# Side-chain replacements in a minibinder against a yeast ABM domain protein

The target is an ABM domain-containing protein from the yeast family Debaryomycetaceae, possibly one domain of a longer chain.

Target sequence: MGIITQEPPYYMVSFISKFTSDINHEEYSEIAQLMVSLAQKQPGYLGVDSVRDPITTQGITISYWKDKSCILNWKQNIDHQLAQRNGKGKFYSLFQVKIAKVESAYEFNKDA

Starting minibinder, 89 residues: GKKSLSQRAAELIDELEKDFEGEKALKTFKKLIKLFVPSEDVSDEDVEKFFNFVKKNPDKPEDAPPEYSYLLFAYQLAVMMAERAKKKQ

Predicted complex (target, then binder):
């Protein structure tokens, strides 16, 4: 998990999903890995936190962005791949996208 | 089945590498973009301008003006998928 060192305000995008029961994992993994690689190269990218429960397949990915315009560009690309890849629910039985402004933050790290 | 997305991208990339000129190359490039961008969101004018930029700047397509960011993203996905398809063979 990454630690965001940038002081608020900044923005985050929450992508919550659950796999469909008959997902093709190899097909999904191929494009998902490339999407992650390209996210890191997007203007304004600050970081990402991501987990997926191997039993329920519920996943939560939170990406962090410097400003709103960077999110709009990233969201357009996400929306394009959802349209081209997840038609009729090929990968996800459920997904939710939320965009939020982070007004304040603090953290604790025992081992820091 | 059908050819995978990565196989389709690889075939179109191979066609472009053989002939990066003329209207045939632009049509092949449009097909490549439409694998990753819904057809209704593709501007023919923007694709032609972006294609010409990539032709002149093959090593740094990321230097394209920011209005082509959605096309750059699609192109980068296509290239990376094509590379993966070639490694699996």

The site is mostly helical. The target's Leu34, Met35 and Leu38 form a hydrophobic patch under binder helix 4, while its His80, Gln81, Gln84 and Arg85 meet binder helix 2 and the following loop.

Every structure and binding outcome here is computed, and none is measured. Each mutant carries two binder replacements and is compared with the template, the best design up to that point.

## p.Leu5Arg and p.Lys88Arg

This mutant is predicted to bind far less tightly than the template, and has no reliable pose. In the template, Leu5 rests against target Arg85 and Lys88 forms a salt bridge with target Glu30. Arginine could preserve the bridge, but at position 5 it may repel Arg85.

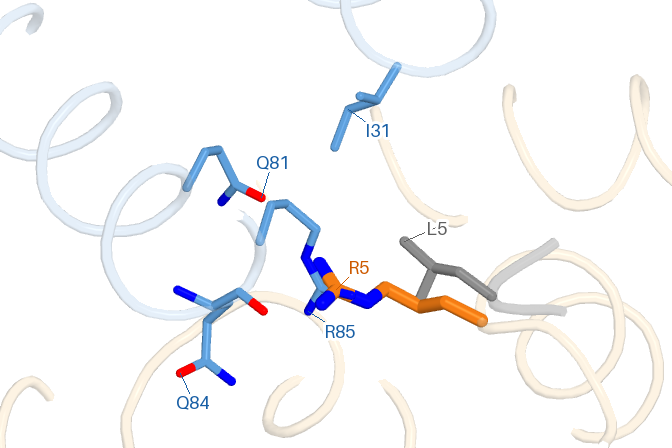
Binder p.Leu5Arg laid onto the template's pose near target Gln84 and Arg85, with the old side chain gray, the new one orange and target residues blue. Only one of the repeated predictions is pictured each time, with dashes for its possible hydrogen bonds; a bond that most other predictions lack is treated as absent in the text.

## p.Lys34Arg and p.Asp41Pro

With these replacements, predicted affinity drops sharply and the pose becomes uncertain. Binder Lys34 makes a backbone hydrogen bond to target Gln84, which arginine could keep. Proline, however, lacks the carboxylate of Asp41, a hydrogen-bond partner of target His80, and constrains the loop.

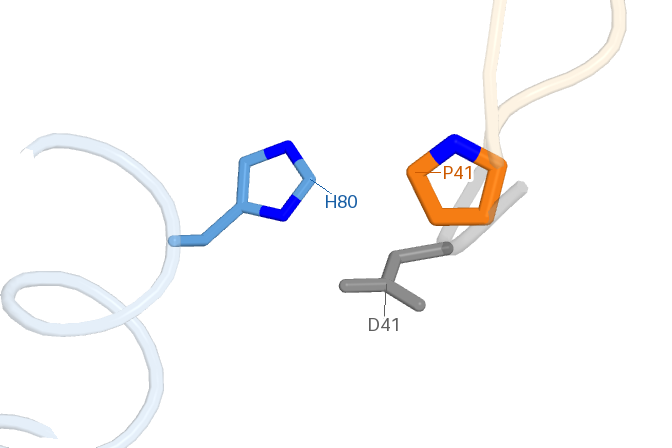
Binder p.Asp41Pro beside target His80.

## p.Leu5Met and p.Leu77Ile

The modelled hold is much weaker, with no convincing placement. Binder Leu77 lies against target Leu34, Met35, Leu38 and Gln81. Both replacements stay hydrophobic, so shape may matter: isoleucine branches close to the helix backbone, and methionine may sit differently against target Arg85.

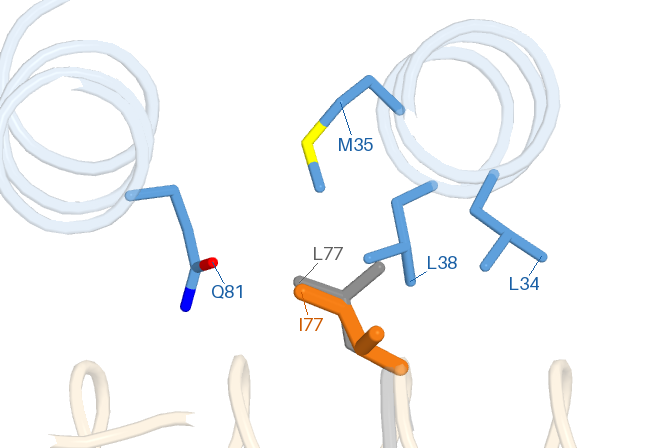
Binder p.Leu77Ile with target Leu34, Met35, Leu38 and Gln81.

## p.Val37Ile and p.Met80Glu

This mutant shows greatly reduced predicted binding and no dependable pose. Binder Val37 touches target His80, and binder Met80 covers target Leu34 and Leu38. Isoleucine adds little bulk, whereas glutamate brings a charge to the leucines, plausibly at a desolvation cost.

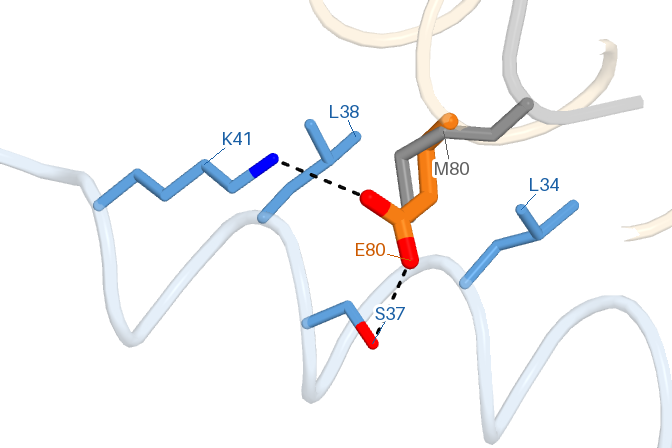
Binder p.Met80Glu near target Leu34, Leu38 and Lys41.

## p.Leu5Val and p.Phe36Asp

If both are applied, binding is expected to fall steeply, leaving the pose unresolved. Valine shortens the reach toward target Arg85. Phe36 hydrogen-bonds to target Gln81 through the backbone, and losing its ring might unsettle that geometry.

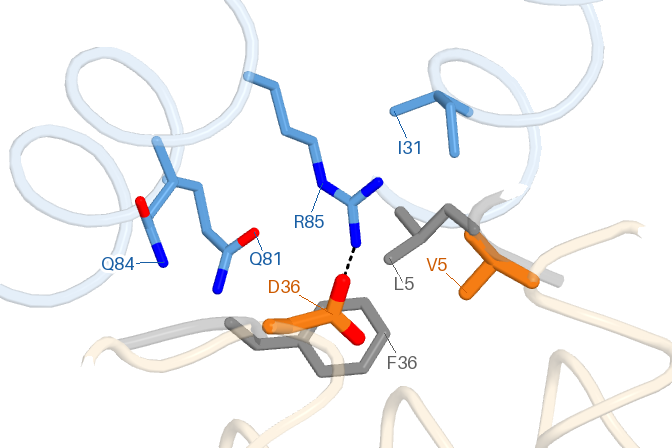
Binder p.Leu5Val and p.Phe36Asp near target Ile31, Gln81 and Arg85.

## p.Phe36Tyr and p.Pro38Glu

Taken together, these are predicted to loosen binding severely, and no trustworthy pose emerges. Tyrosine adds a hydroxyl beside target Gln81. Glutamate removes the proline that nestles against target His80 and Gln84, and probably makes the loop more flexible.

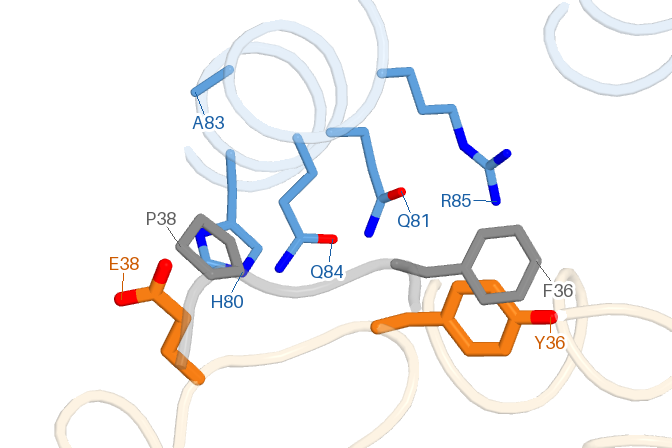
Binder p.Phe36Tyr and p.Pro38Glu with target His80, Gln81 and Gln84.

## p.Tyr70Gln and p.Met80Ile

As a result of this pair, computed affinity decreases greatly, without a settled pose. Glutamine gives up the Tyr70 ring that leans on target His80, and isoleucine may not follow the target's leucine surface as methionine does.

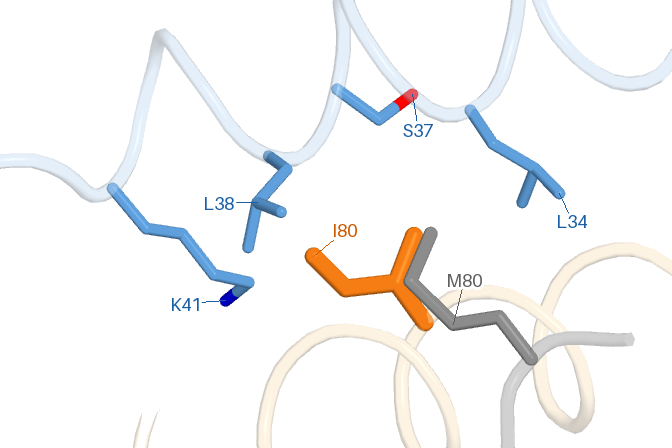
Binder p.Met80Ile near target Leu34 and Leu38.

## p.Phe36Leu and p.Asp41Thr

Here the predicted grip is far weaker and the placement doubtful. Leucine keeps position 36 hydrophobic but less bulky, while the shorter, neutral threonine may not reproduce Asp41's hydrogen bond to target His80.

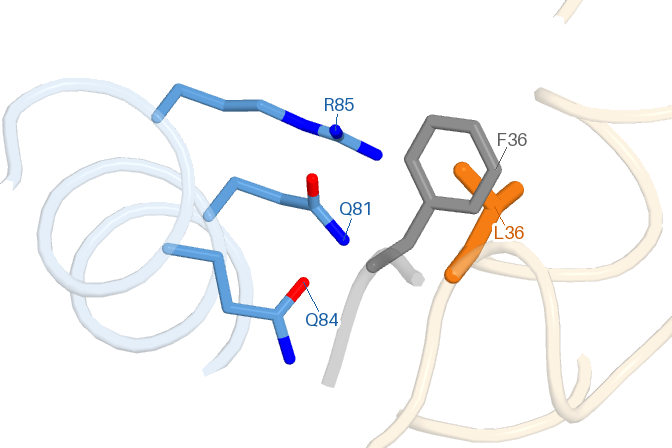
Binder p.Phe36Leu with target Gln81, Gln84 and Arg85.

## p.Arg8Ile and p.Lys88Ser

The mutant shows much poorer modelled binding and cannot be placed reliably. Isoleucine removes a positive charge close to target Arg85, which ought to ease repulsion. Serine, though, forfeits the salt bridge to target Glu30, and that loss may outweigh any relief.

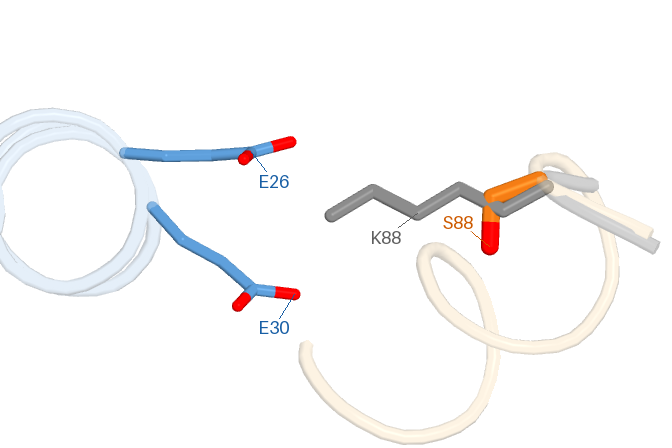
Binder p.Lys88Ser laid onto the template's pose near target Glu26 and Glu30.

## p.Lys34Thr and p.Leu77Phe

With both applied, binding is predicted to go up, and this mutant becomes the template. Thr34 keeps the backbone bond to target Gln84. Phe77 meets the same target residues as leucine did, Leu34, Met35, Leu38 and Gln81, and its ring may cover them more fully, though neither replacement is tested alone.

Elsewhere, binder Phe73 reaches target Gln81 and binder Arg84 gains a salt bridge to target Glu30. Binder Ser6 loses its hydrogen bond to Glu30, and binder Gln76 leaves target Leu38.

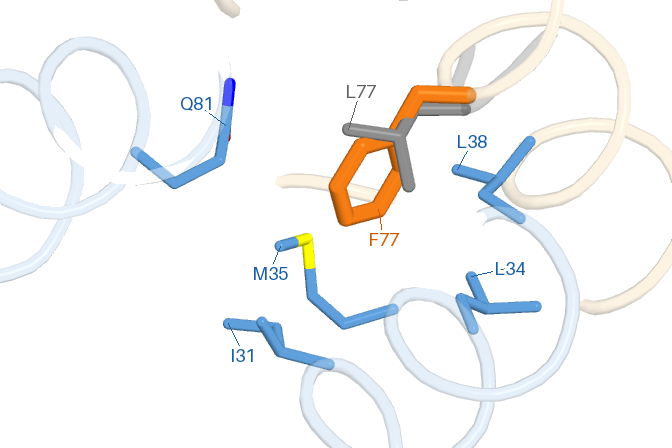
Binder p.Leu77Phe with target Ile31, Leu34, Met35, Leu38 and Gln81.

## p.Ala9Thr and p.Arg84Lys

This mutant is predicted to bind more tightly than the template, and takes its place. Position 9 has no steady target contact before or after. Lys84 retains the hydrogen bond to target Gln33, but gives up arginine's salt bridge to Glu30 and its packing against Glu30 and Leu34. The contacts do not explain the gain.

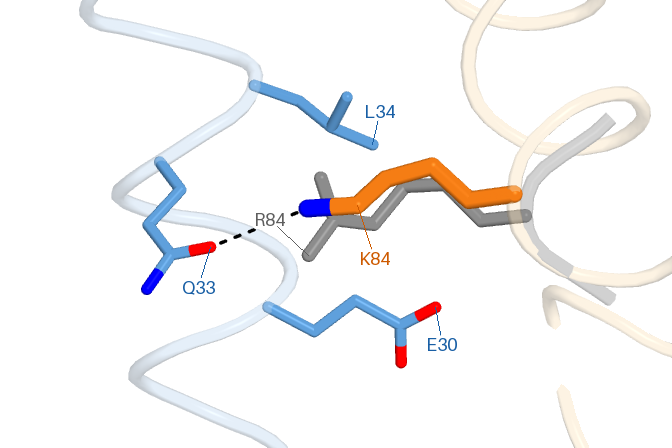
Binder p.Arg84Lys with target Glu30, Gln33 and Leu34.

## p.Phe36Tyr and p.Pro38Gln

Predicted affinity falls a long way, and the pose is indeterminate. Glutamine, unlike the earlier glutamate, is neutral, so added charge is not the whole story. Losing proline against target His80 and Gln84, or adding the hydroxyl at position 36, could explain both results.

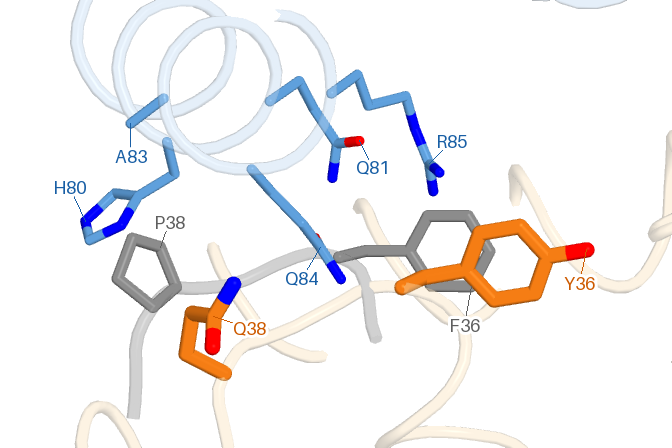
Binder p.Phe36Tyr and p.Pro38Gln with target His80, Gln81 and Gln84.

## p.Leu35Tyr and p.Ser69Gln

The computed hold is stronger, and both replacements are carried forward. Tyr35 preserves the backbone bond to target Arg85. Where Ser69 only grazes target Asn73, Gln69 lies against it and hydrogen-bonds to target Gln76 and Asn77. Binder Phe77 also picks up target Ile31. A longer amide suits this polar edge, although Tyr35 may contribute too.

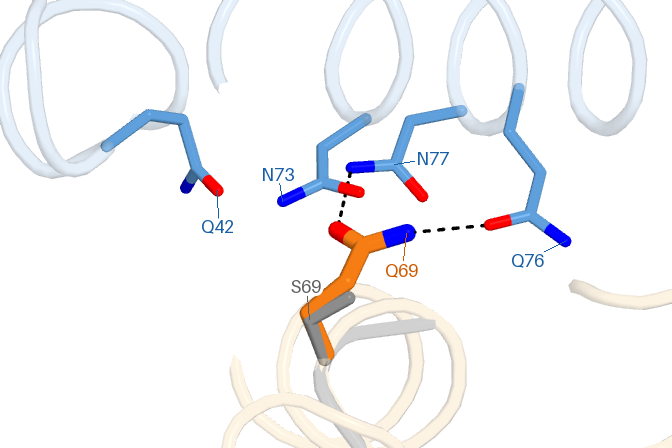
Binder p.Ser69Gln with target Asn73, Gln76 and Asn77.

## p.Leu5Ser and p.Pro38Leu

This pair gives greatly reduced predicted binding and an unreliable pose. Serine offers target Arg85 little to pack against. Leucine keeps position 38 nonpolar beside target His80, but lacks proline's backbone constraint.

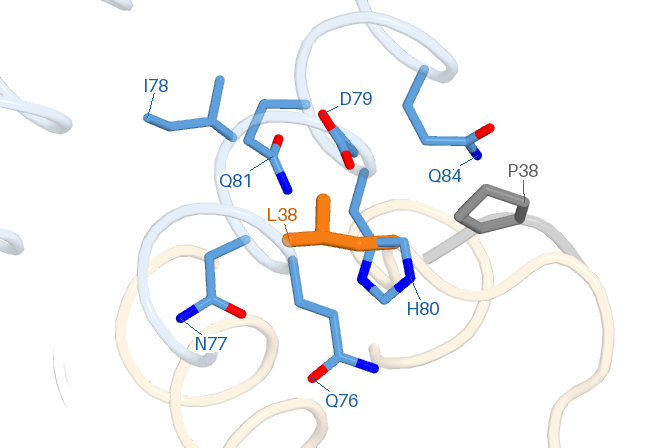
Binder p.Pro38Leu laid onto the template's pose near target His80, Gln81 and Gln84.

## p.Phe36Gln and p.Pro38Lys

If these are introduced, binding is expected to go far down, with no clear placement. Flexible polar chains replace two rings, and lysine adds positive charge near target His80. The loop may lose the shape that fits there.

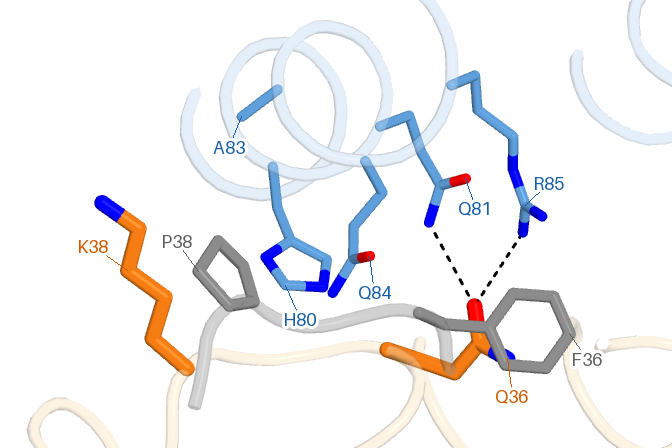
Binder p.Phe36Gln and p.Pro38Lys near target His80, Gln84 and Arg85.

## p.Val37Ile and p.Pro38Asn

Together these are expected to weaken binding drastically, and the pose is uncertain. Both original residues touch target His80. Isoleucine might crowd it, while asparagine again removes the proline.

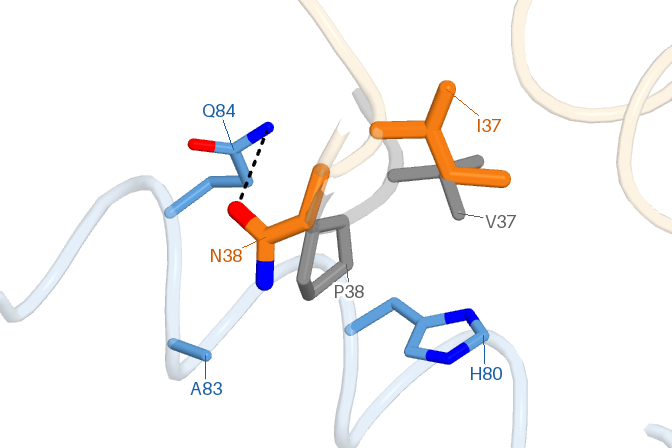
Binder p.Val37Ile and p.Pro38Asn with target His80, Ala83 and Gln84.

## p.Thr34Asn and p.Met80Tyr

Modelled affinity decreases steeply, with no credible pose. Asparagine could keep the backbone bond to target Gln84, but is a poor helix former. Binder Met80 now touches target Lys41 as well as Leu34 and Leu38, and a rigid ring may fit that surface badly.

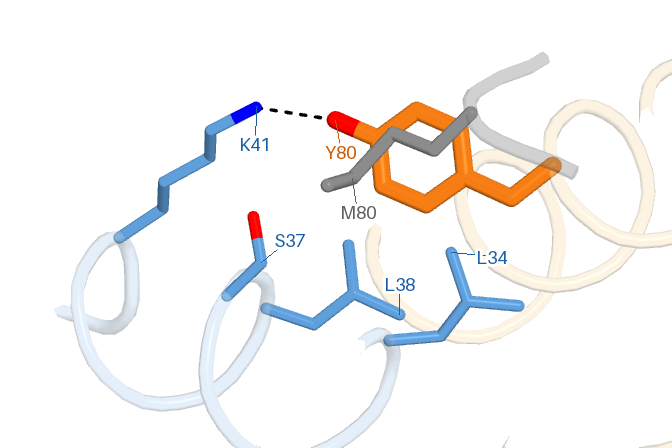
Binder p.Met80Tyr with target Leu34, Leu38 and Lys41.

## p.Phe36Tyr and p.Phe77Trp

The predicted hold is far weaker and the placement unresolved. Tryptophan may overfill the space Phe77 occupies among target Ile31, Leu34, Met35, Leu38 and Gln81. Yet p.Phe36Tyr also appears in other heavy losses, so the blame cannot be assigned.

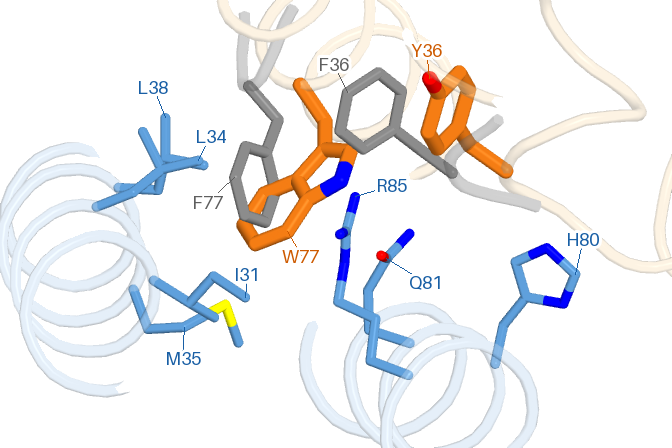
Binder p.Phe36Tyr and p.Phe77Trp with target Leu34, Met35, Leu38 and Gln81.

## p.Gln69Leu and p.Phe73Leu

This mutant shows far poorer computed binding and no dependable pose. Leu69 cannot make glutamine's hydrogen bonds to target Gln76 and Asn77. Leu73 probably underfills the space where phenylalanine meets target Met35, Leu38, Gln42, Trp74, Asn77 and Gln81.

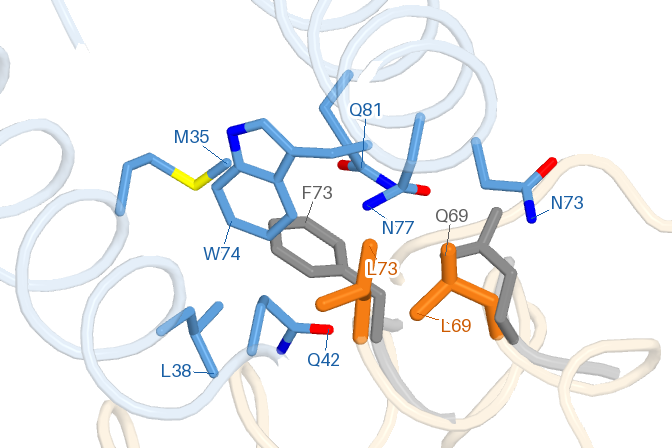
Binder p.Gln69Leu and p.Phe73Leu with target Leu38, Asn73, Trp74 and Asn77.

## The resulting design

The best design carries p.Ala9Thr, p.Lys34Thr, p.Leu35Tyr, p.Ser69Gln, p.Leu77Phe and p.Arg84Lys. It is predicted to bind far better than the start, with a confidently modelled interface.

Final sequence: GKKSLSQRTAELIDELEKDFEGEKALKTFKKLITYFVPSEDVSDEDVEKFFNFVKKNPDKPEDAPPEYQYLLFAYQFAVMMAEKAKKKQ

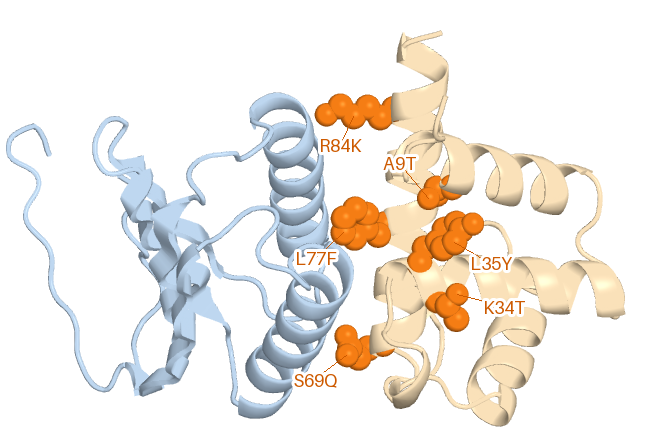
The final complex, with the target pale blue, the binder pale orange and side chains that differ from the start as orange spheres.

## What this target wants

On binder helix 4, the predictions favor phenylalanines at 73 and 77 and a flexible methionine at 80, covering the target's Leu34, Met35 and Leu38. Polar side chains flank them: Gln69 for target Gln76 and Asn77, and Lys84 for target Gln33.

Around target His80, they favor keeping binder Val37, Pro38, Asp41 and Tyr70. Binder positions 34 to 36 make backbone bonds to target Gln84, Arg85 and Gln81, with threonine, tyrosine and phenylalanine the preferred combination. On helix 1, Leu5 rests on target Arg85, and Ser6 again bonds to target Glu30 in the final model.

The predictions argue against replacing binder Leu5, Phe36, Pro38, Asp41, Met80 or Lys88, and against isoleucine or tryptophan at 77. Because replacements always come in pairs, these warnings apply most firmly to the combinations tried.